# Designing an antibody Fv against ferrous iron transport protein A

The target is bacterial ferrous iron transport protein A: MNLDTLPIRASARITSIDWTAIPETEGHRLRSLGFDAGVKVQALHKGILFWRDPIAVRIGRMTVALRRKVAIAINCEQDT

The starting heavy (HC) and light (LC) chains, each numbered sequentially, are: VH: QVQLQESGAELVRPGASVKLSCKASGYTSTSSNMNWVKQRPGQGLEWIGNIYPSNGITNYNQKFKDKATLTVDKSSNTAYIQLSSPTSEDSAVYYCTRLDDSGEYWGQGTTLTVSA VL: DIQLTQSPALMSASPGEKVTMTCSASSSDGVAYWYQQKPRSSPKPWIYLTSNLDSGVPARFSGSGSGTSYSLTISSMEAEDAATYYCQQNDDNTETFGGGTKLELK

In silico complex, binder last:
Amino acid sequence: MNLDTLPIRASARITSIDWTAIPETEGHRLRSLGFDAGVKVQALHKGILFWRDPIAVRIGRMTVALRRKVAIAINCEQDT
Amino acid sequence: QVQLQESGAELVRPGASVKLSCKASGYTSTSSNMNWVKQRPGQGLEWIGNIYPSNGITNYNQKFKDKATLTVDKSSNTAYIQLSSPTSEDSAVYYCTRLDDSGEYWGQGTTLTVSA
Amino acid sequence: DIQLTQSPALMSASPGEKVTMTCSASSSDGVAYWYQQKPRSSPKPWIYLTSNLDSGVPARFSGSGSGTSYSLTISSMEAEDAATYYCQQNDDNTETFGGGTKLELK
Repeated sequence: MNLDTLPIRASARITSIDWTAIPETEGHRLRSLGFDAGVKVQALHKGILFWRDPIAVRIGRMTVALRRKVAIAINCEQDT
Repeated sequence: QVQLQESGAELVRPGASVKLSCKASGYTSTSSNMNWVKQRPGQGLEWIGNIYPSNGITNYNQKFKDKATLTVDKSSNTAYIQLSSPTSEDSAVYYCTRLDDSGEYWGQGTTLTVSA
Repeated sequence: DIQLTQSPALMSASPGEKVTMTCSASSSDGVAYWYQQKPRSSPKPWIYLTSNLDSGVPARFSGSGSGTSYSLTISSMEAEDAATYYCQQNDDNTETFGGGTKLELK
């Protein structure tokens, strides 16, 4: 699954990130915020139906807005 | 628009297991998060736990781990809470809630009364 | 475990007064959600992700905060704002509600 399909309020671990599907400027930002395989994330909220972007994701102590195209590139496994 | 229909008020004797239901209608997302919330008369809200219908994963408030069992029937879009060995402490209103891409929805609440 | 402490537990305000209530978290950095509840009614989603008003919420409401401290503000009290307000946060895979602030019309 990926961060776009992770249910709201669910926690997961990143399994891989397809950096080639992410624009270079956004990729640099995500790396600087600590996105990487093995990192814990939580889907907090998805954008209102109006645009469906952004998705609010918790990583560490930060809340980060991700575009849907970026969220699809971040593979994860939901915590049990 | 999503609607949550909870089962009707229940009056039970102590020890008689009870199962409350919450049926979702309208738009139904496969990525939903179904929650149960307890409220005793004149008191605050207590989160009991949740279930993800897509995969059946559950999470519980530690206080309710031995009291409540959450299940779903995906074919009927119905979530259930089963309360084991009810006591007077379980007398409350029980809300179901649903979170998905379209918003957050609350049922009307089911009043459970556990008589002596 | 997250503990959420809402202050005050009970308050009164006259029409037109500014109202501020607080929600303190014991150990979480994140966001807060707020709910409005009137007697014999289910809670209504009111503010999400700390500062975003839910659909239909009057513009006189605002939310703010970060870290362990969050607040809900009404810029000018209206009679219809008398209700109990609950804050909520997620702790990993679990959720916690505050004890509530009951706001009465003076």

All structures and outcomes here are computed, not measured.

## Around target Ile8 and Arg9

Could HC Tyr52Phe, LC Asp92Gly and LC Glu95Trp loosen the binder's grip? Yes, the predicted grip loosens sharply. No reliable pose emerges, but the changes remove the acids that paired with target Lys40 and Arg9, and the hydroxyl from a ring resting against Pro7 and Ala10. Lost charge pairing may contribute.

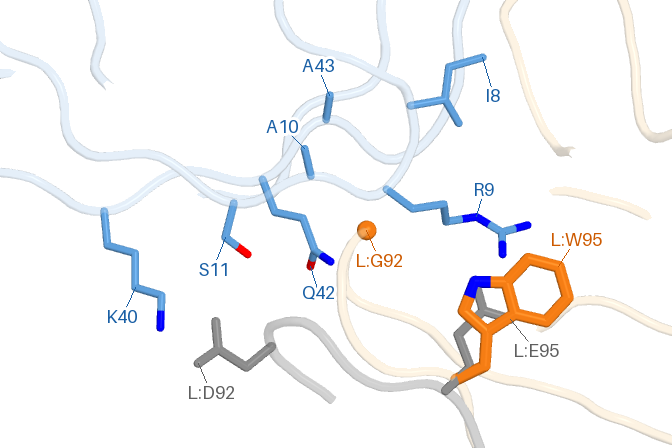
LC Asp92Gly and Glu95Trp overlaid on the earlier pose near target Arg9, Ser11 and Lys40, with old side chains gray, new ones orange and target residues blue. In every panel, a dashed line is a polar contact in that particular model; the discussion ignores those that don't recur across predictions.

In your view, do HC Asn33Val and Asp100Trp make the binder stick better? No, predicted binding is much worse, with no dependable pose. Valine cannot reproduce HC Asn33's hydrogen bond to the target Ile8 backbone, and tryptophan adds bulk where HC Asp100 only grazed Ile8.

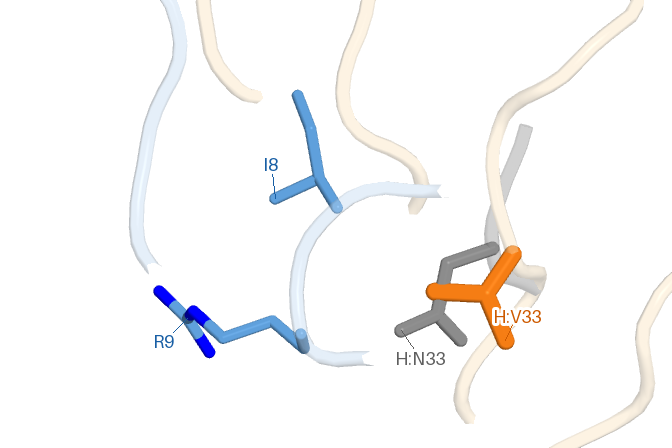
HC Asn33Val overlaid on the earlier pose, beside target Ile8 and Arg9.

What do HC Ile57Leu and Glu104Gln do to binding strength? Predicted strength falls steeply, and the pose becomes uncertain. HC Ile57 lay against target Gln78, while HC Glu104 just reached Arg9. These modest contacts do not explain so large a loss.

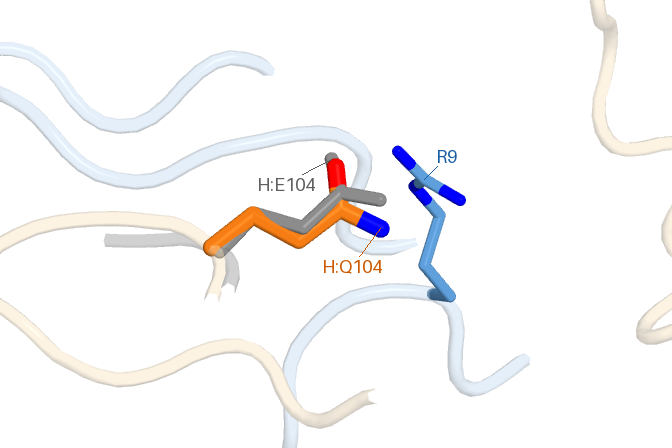
HC Glu104Gln overlaid on the earlier pose, near target Arg9.

Might HC Asn33Glu and Asp100Lys cost the binder some grip? Yes, a great deal in the prediction, which settles on no pose. Glutamate lacks the amide hydrogen that HC Asn33 could donate to the target Ile8 backbone, and lysine reverses a charge near Ile8. Either could be responsible.

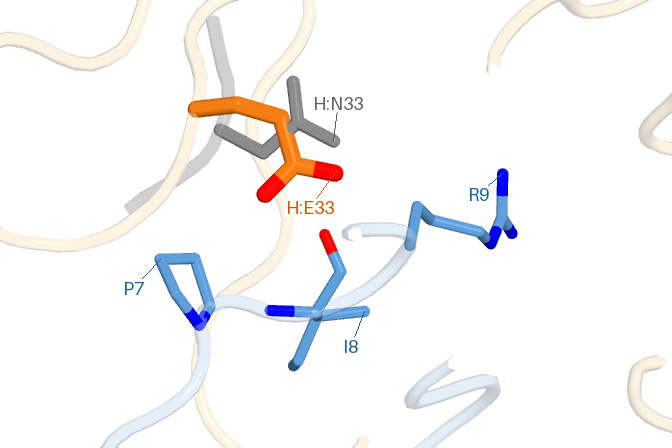
HC Asn33Glu overlaid on the earlier pose, by target Pro7, Ile8 and Arg9.

Would you expect better sticking from HC Tyr52Pro, LC Asp29Asn and LC Gln88Tyr? Predicted binding is far worse, without a trustworthy pose. Proline removes the ring covering target Pro7 and Ala10 and may distort CDR-H2. LC Asp29 and Gln88 only brushed target Arg58 and Arg9, respectively.

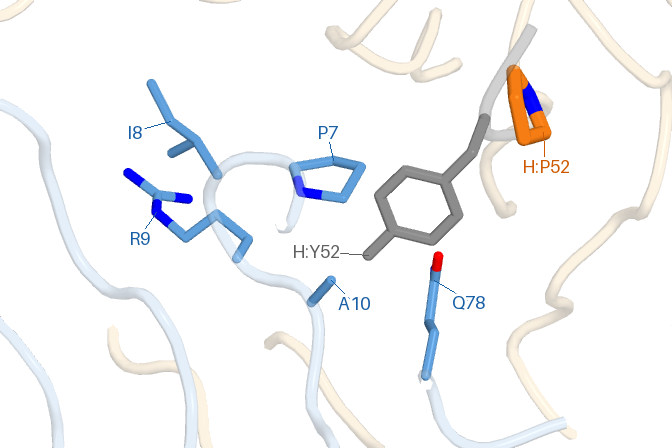
HC Tyr52Pro overlaid on the earlier pose, near target Pro7 and Ala10.

## The light chain and the target's strands

How do LC Tyr33Phe and Asp92Leu affect binding strength? Predicted strength is about unchanged, so the starting sequence remains the working design. LC Phe33 still leans on target Arg9 but loses the hydrogen bond to the Leu44 backbone. LC Leu92 keeps a backbone bond to target Gln42, giving up the Ser11 bond and Lys40 salt bridge. Those links may be dispensable, or offset by removing an acid near target Asp79.

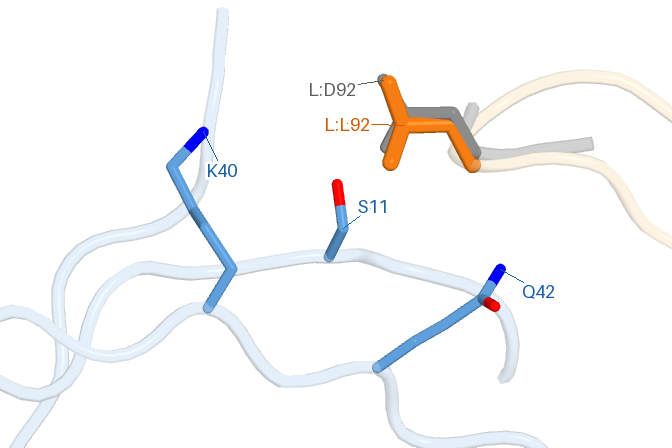
LC Asp92Leu beside target Ser11, Lys40 and Gln42.

Could HC Asp101Tyr, LC Val31Arg and LC Asn93Tyr weaken the hold? Yes, the predicted hold is far weaker and the pose unresolved. HC Asp101 formed a salt bridge with target Lys46, LC Asn93 hydrogen-bonded to Ser11, and LC Val31 skimmed Leu44 and Thr63. Every replacement is larger, so crowding may compound the lost polar pairing.

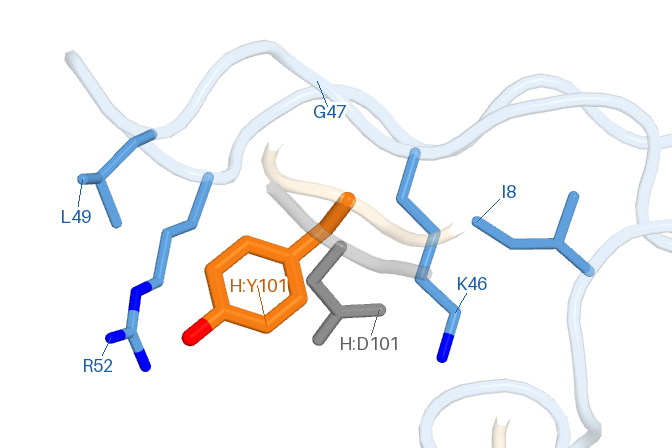
HC Asp101Tyr overlaid on the earlier pose, near target Lys46 and Arg52.

Do you think HC Ser31Ala and LC Asn90Tyr improve binding? No, predicted binding drops greatly, leaving no credible pose. HC Ser31 lightly met target Thr5, Pro7 and Ile8, and LC Asn90 lightly met Arg9, Gln42 and Arg58. Such faint contacts leave the cause unclear.

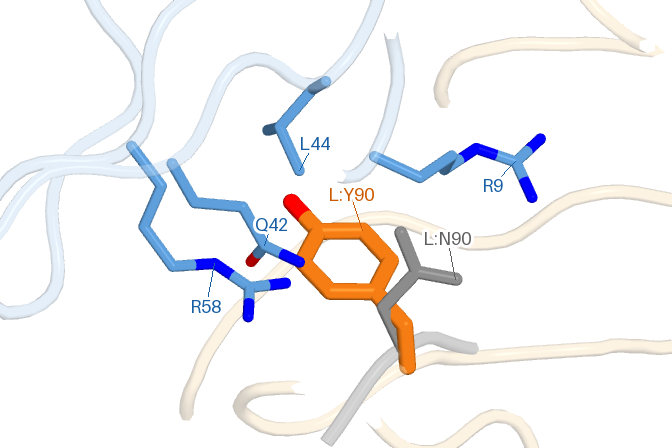
LC Asn90Tyr overlaid on the earlier pose, among target Arg9, Gln42, Leu44 and Arg58.

What is the impact of LC Gly30Asn and Asn90Phe? Predicted strength rises greatly, and this variant becomes the working design. LC Asn30 hydrogen-bonds to target Arg58, where glycine had no lasting contact. LC Phe90 nestles against target Arg9, Gln42 and Leu44, and its backbone bonds to Arg58. A nonpolar ring plausibly suits leucine and the carbon stems of those polar side chains.

The pose also shifts, adding hydrogen bonds from HC Ser31 to the target Thr5 backbone, LC Tyr35 to Arg9, and the LC Asp91 backbone to Gln42. Neither change can take sole credit.

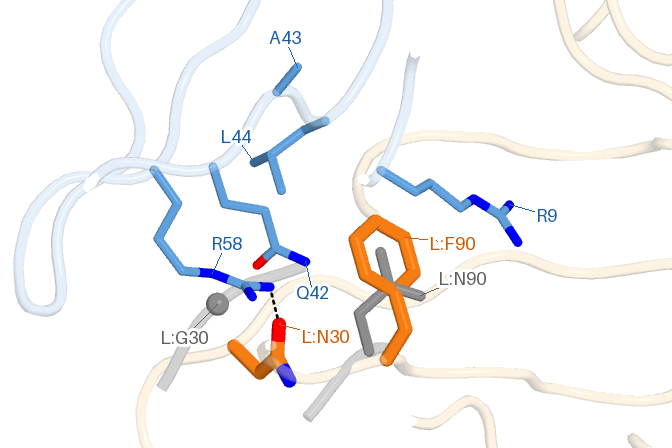
LC Asn90Phe and Gly30Asn with target Arg9, Gln42, Leu44 and Arg58.

## From target Pro7 to Arg61

Could HC Ser31Val, HC Tyr52Asp and LC Tyr48Ile cost some grip? Yes, the modelled grip is much looser and the pose unreliable. Valine lacks the hydroxyl of HC Ser31, which bonded to the target Thr5 backbone. The other changes strip rings from target Pro7, Ala10 and His45, probably reducing surface contact.

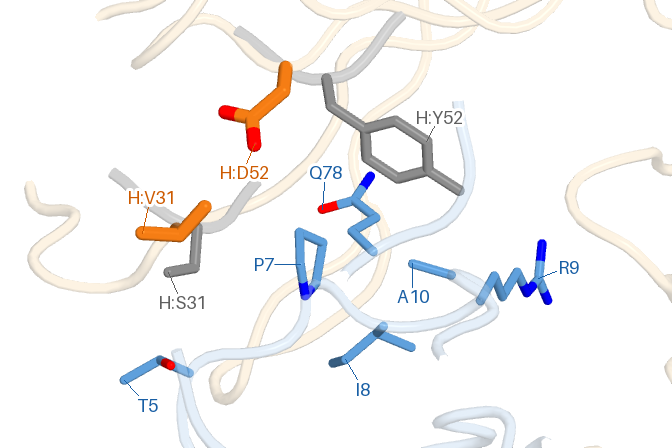
HC Tyr52Asp and Ser31Val near target Thr5, Pro7 and Ala10.

Would you expect HC Asp101Phe and LC Tyr33Leu to help the binder stick? Predicted binding is much worse. HC Phe101 lies against target Lys46 and Arg52 but cannot keep the Lys46 salt bridge. LC Leu33 loses the bond to the target Leu44 backbone and scarcely reaches Arg9. Phenylalanine there earlier lost that bond without an overall cost, so the missing ring or salt bridge may matter more.

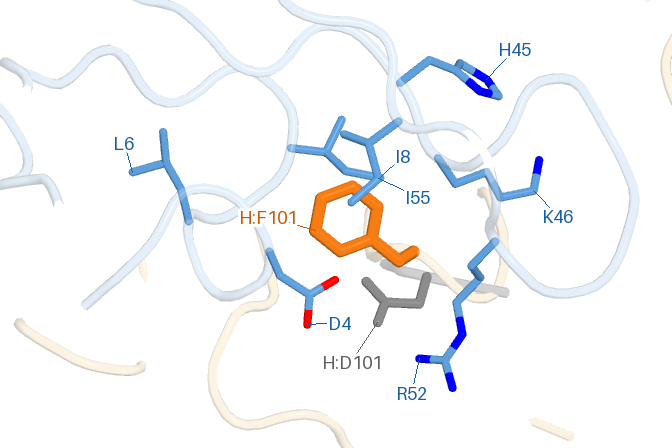
HC Asp101Phe near target His45, Lys46 and Arg52.

How does binding respond to LC Asp29Glu, Phe90Tyr and Asp91Tyr? Predicted strength falls sharply, with no convincing pose. LC Asp29 had a salt bridge with target Arg61, and the LC Asp91 backbone bonded to Gln42. Both variants with LC Tyr90 fare badly, suggesting its hydroxyl fits poorly among target Arg9, Gln42 and Leu44, though neither isolates it.

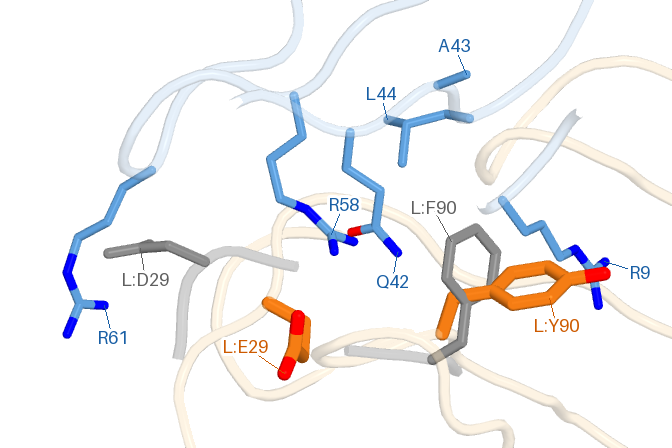
LC Phe90Tyr and Asp29Glu overlaid on the earlier pose, near target Gln42, Leu44 and Arg61.

Might HC Leu99Ile and LC Glu95Leu loosen the grip? No, the predicted grip stays about the same, and neither change is kept. HC Ile99 covers target Ile8 and Arg9 as leucine did. LC Leu95 forfeits the Arg9 salt bridge, but HC Glu104 forms one. HC Asn33 and Tyr52 gain bonds to the target Arg9 backbone, perhaps offsetting backbone bonds lost at LC positions 90 to 92.

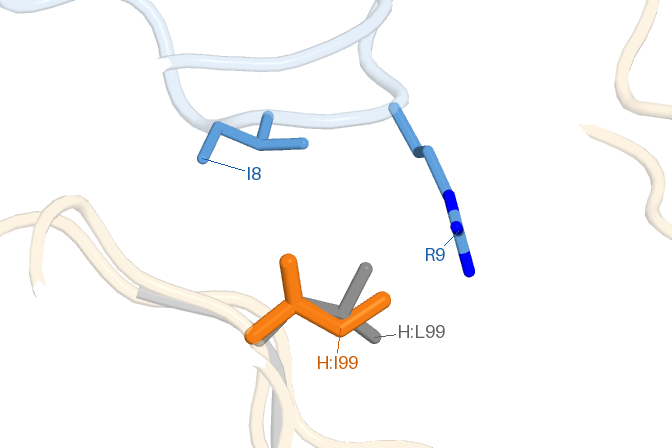
HC Leu99Ile beside target Ile8 and Arg9.

In your view, do HC Tyr52Leu, HC Asp100Glu and LC Leu49Ile improve sticking? No, predicted binding worsens. HC Leu52 keeps target Pro7 but loses Ala10, LC Ile49 keeps Leu44 and His45 but loses Ala56, and HC Glu100 still only grazes Ile8. HC hydrogen bonds to target Thr5, Ile8 and Gln78 also disappear, apparently outweighing added contacts such as an HC Glu104 salt bridge to Arg9.

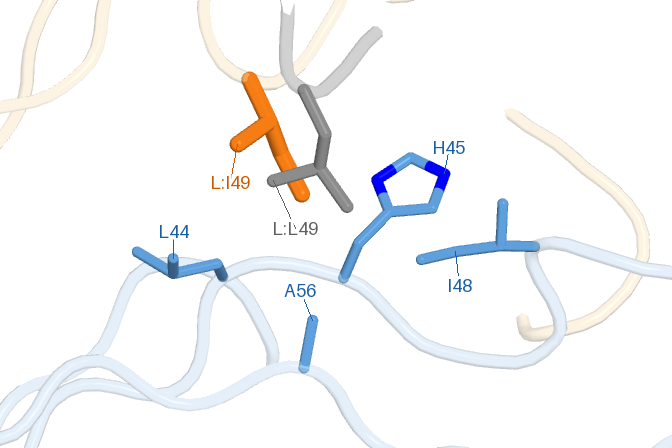
LC Leu49Ile near target Leu44, His45 and Ala56.

## CDR-H1 and LC position 92

What do HC Ser31Asn, HC Leu99Ile and LC Asp92Glu do to binding strength? Predicted strength increases, and all three enter the working design. HC Asn31 retains the target Thr5 backbone bond and Pro7 contact, while HC Ile99 stays against Ile8 and Arg9. LC Glu92 keeps a backbone bond to target Ser11 but lets go of Lys40. HC Glu104 gains a salt bridge with Arg9, but it also did so in variants that were no better, so the contacts do not fully explain the gain.

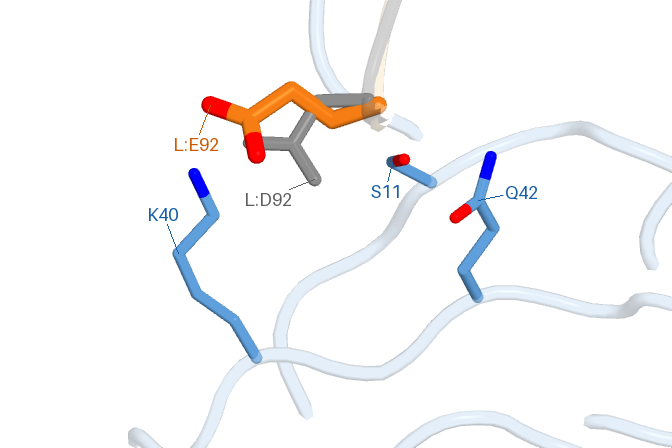
LC Asp92Glu beside target Ser11, Lys40 and Gln42.

Could HC Ser32Phe and LC Glu92Val weaken the hold? Yes, the predicted hold is far weaker. HC Phe32 loses serine's slight contact with target Pro7, and LC Val92 loses the Ser11 bond, merely skimming Ser11, Gln42 and Arg58. Leucine was tolerated at LC position 92, so nonpolar character alone seems an unlikely cause.

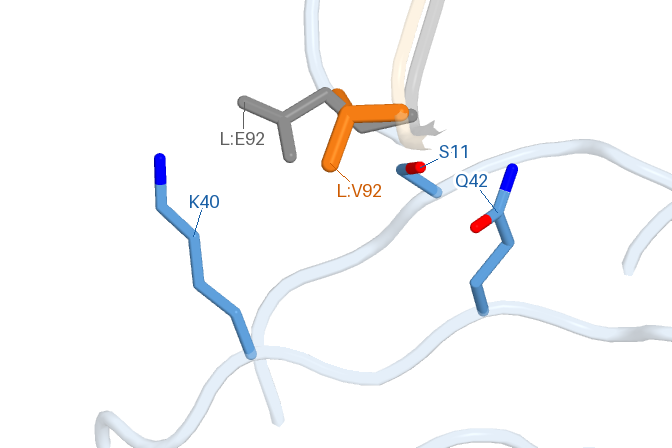
LC Glu92Val near target Ser11, Lys40 and Gln42.

Do you expect HC Asn31Tyr, HC Ser32Leu and LC Glu92Gln to bind better? Predicted binding is much worse. The pose moves, leaving both HC residues without stable contact and LC Gln92 brushing target Gly47 and Ile48 instead of bonding to Ser11. HC Asp101 loses target Lys46, and HC Ile57 loses Thr80. Bulk in CDR-H1 may dislodge the binder.

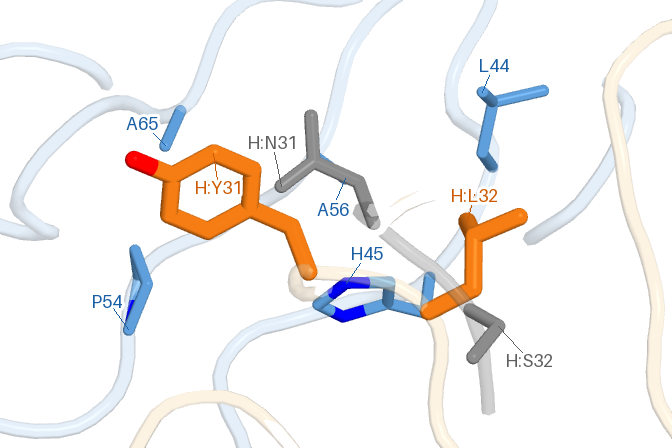
HC Asn31Tyr and Ser32Leu near target Leu44, His45 and Ala56, with the earlier binder overlaid on the new pose.

## What the target wants

The best design carries HC Ser31Asn and Leu99Ile with LC Gly30Asn, Asn90Phe and Asp92Glu, and has a confident pose and far better predicted binding than the start: VH: QVQLQESGAELVRPGASVKLSCKASGYTSTNSNMNWVKQRPGQGLEWIGNIYPSNGITNYNQKFKDKATLTVDKSSNTAYIQLSSPTSEDSAVYYCTRIDDSGEYWGQGTTLTVSA VL: DIQLTQSPALMSASPGEKVTMTCSASSSDNVAYWYQQKPRSSPKPWIYLTSNLDSGVPARFSGSGSGTSYSLTISSMEAEDAATYYCQQFDENTETFGGGTKLELK

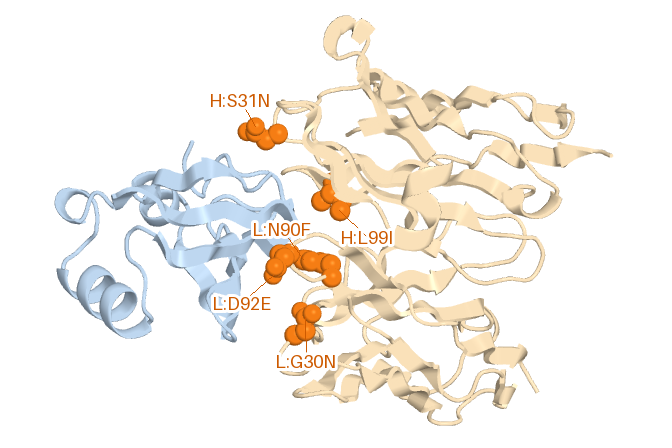
The final complex, with the target pale blue, the binder pale orange and changed side chains as orange spheres.

The predictions favor surrounding target Arg9 with acids at HC 104 and LC 95, hydrogen-bonding groups at LC 35 and 88, an aliphatic side chain at HC 99 and phenylalanine at LC 90. They also favor aspartates at HC 101 and LC 29 for target Lys46 and Arg61, and asparagine at LC 30 for Arg58.

Small polar residues at HC 31, 33 and 55 suit target Thr5, Ile8 and Gln78. HC Tyr52 covers target Pro7 and Ala10, HC Ile57 meets Gln78 and Thr80, and LC Tyr33, Tyr48 and Leu49 line the stretch at Leu44 and His45. The salt bridge to target Lys40 appears optional.

The predictions discourage bulk at HC 31 to 33, replacing HC Tyr52, aromatics at HC 101 and tyrosine at LC 90. Because every variant combines changes, each of these preferences remains an inference.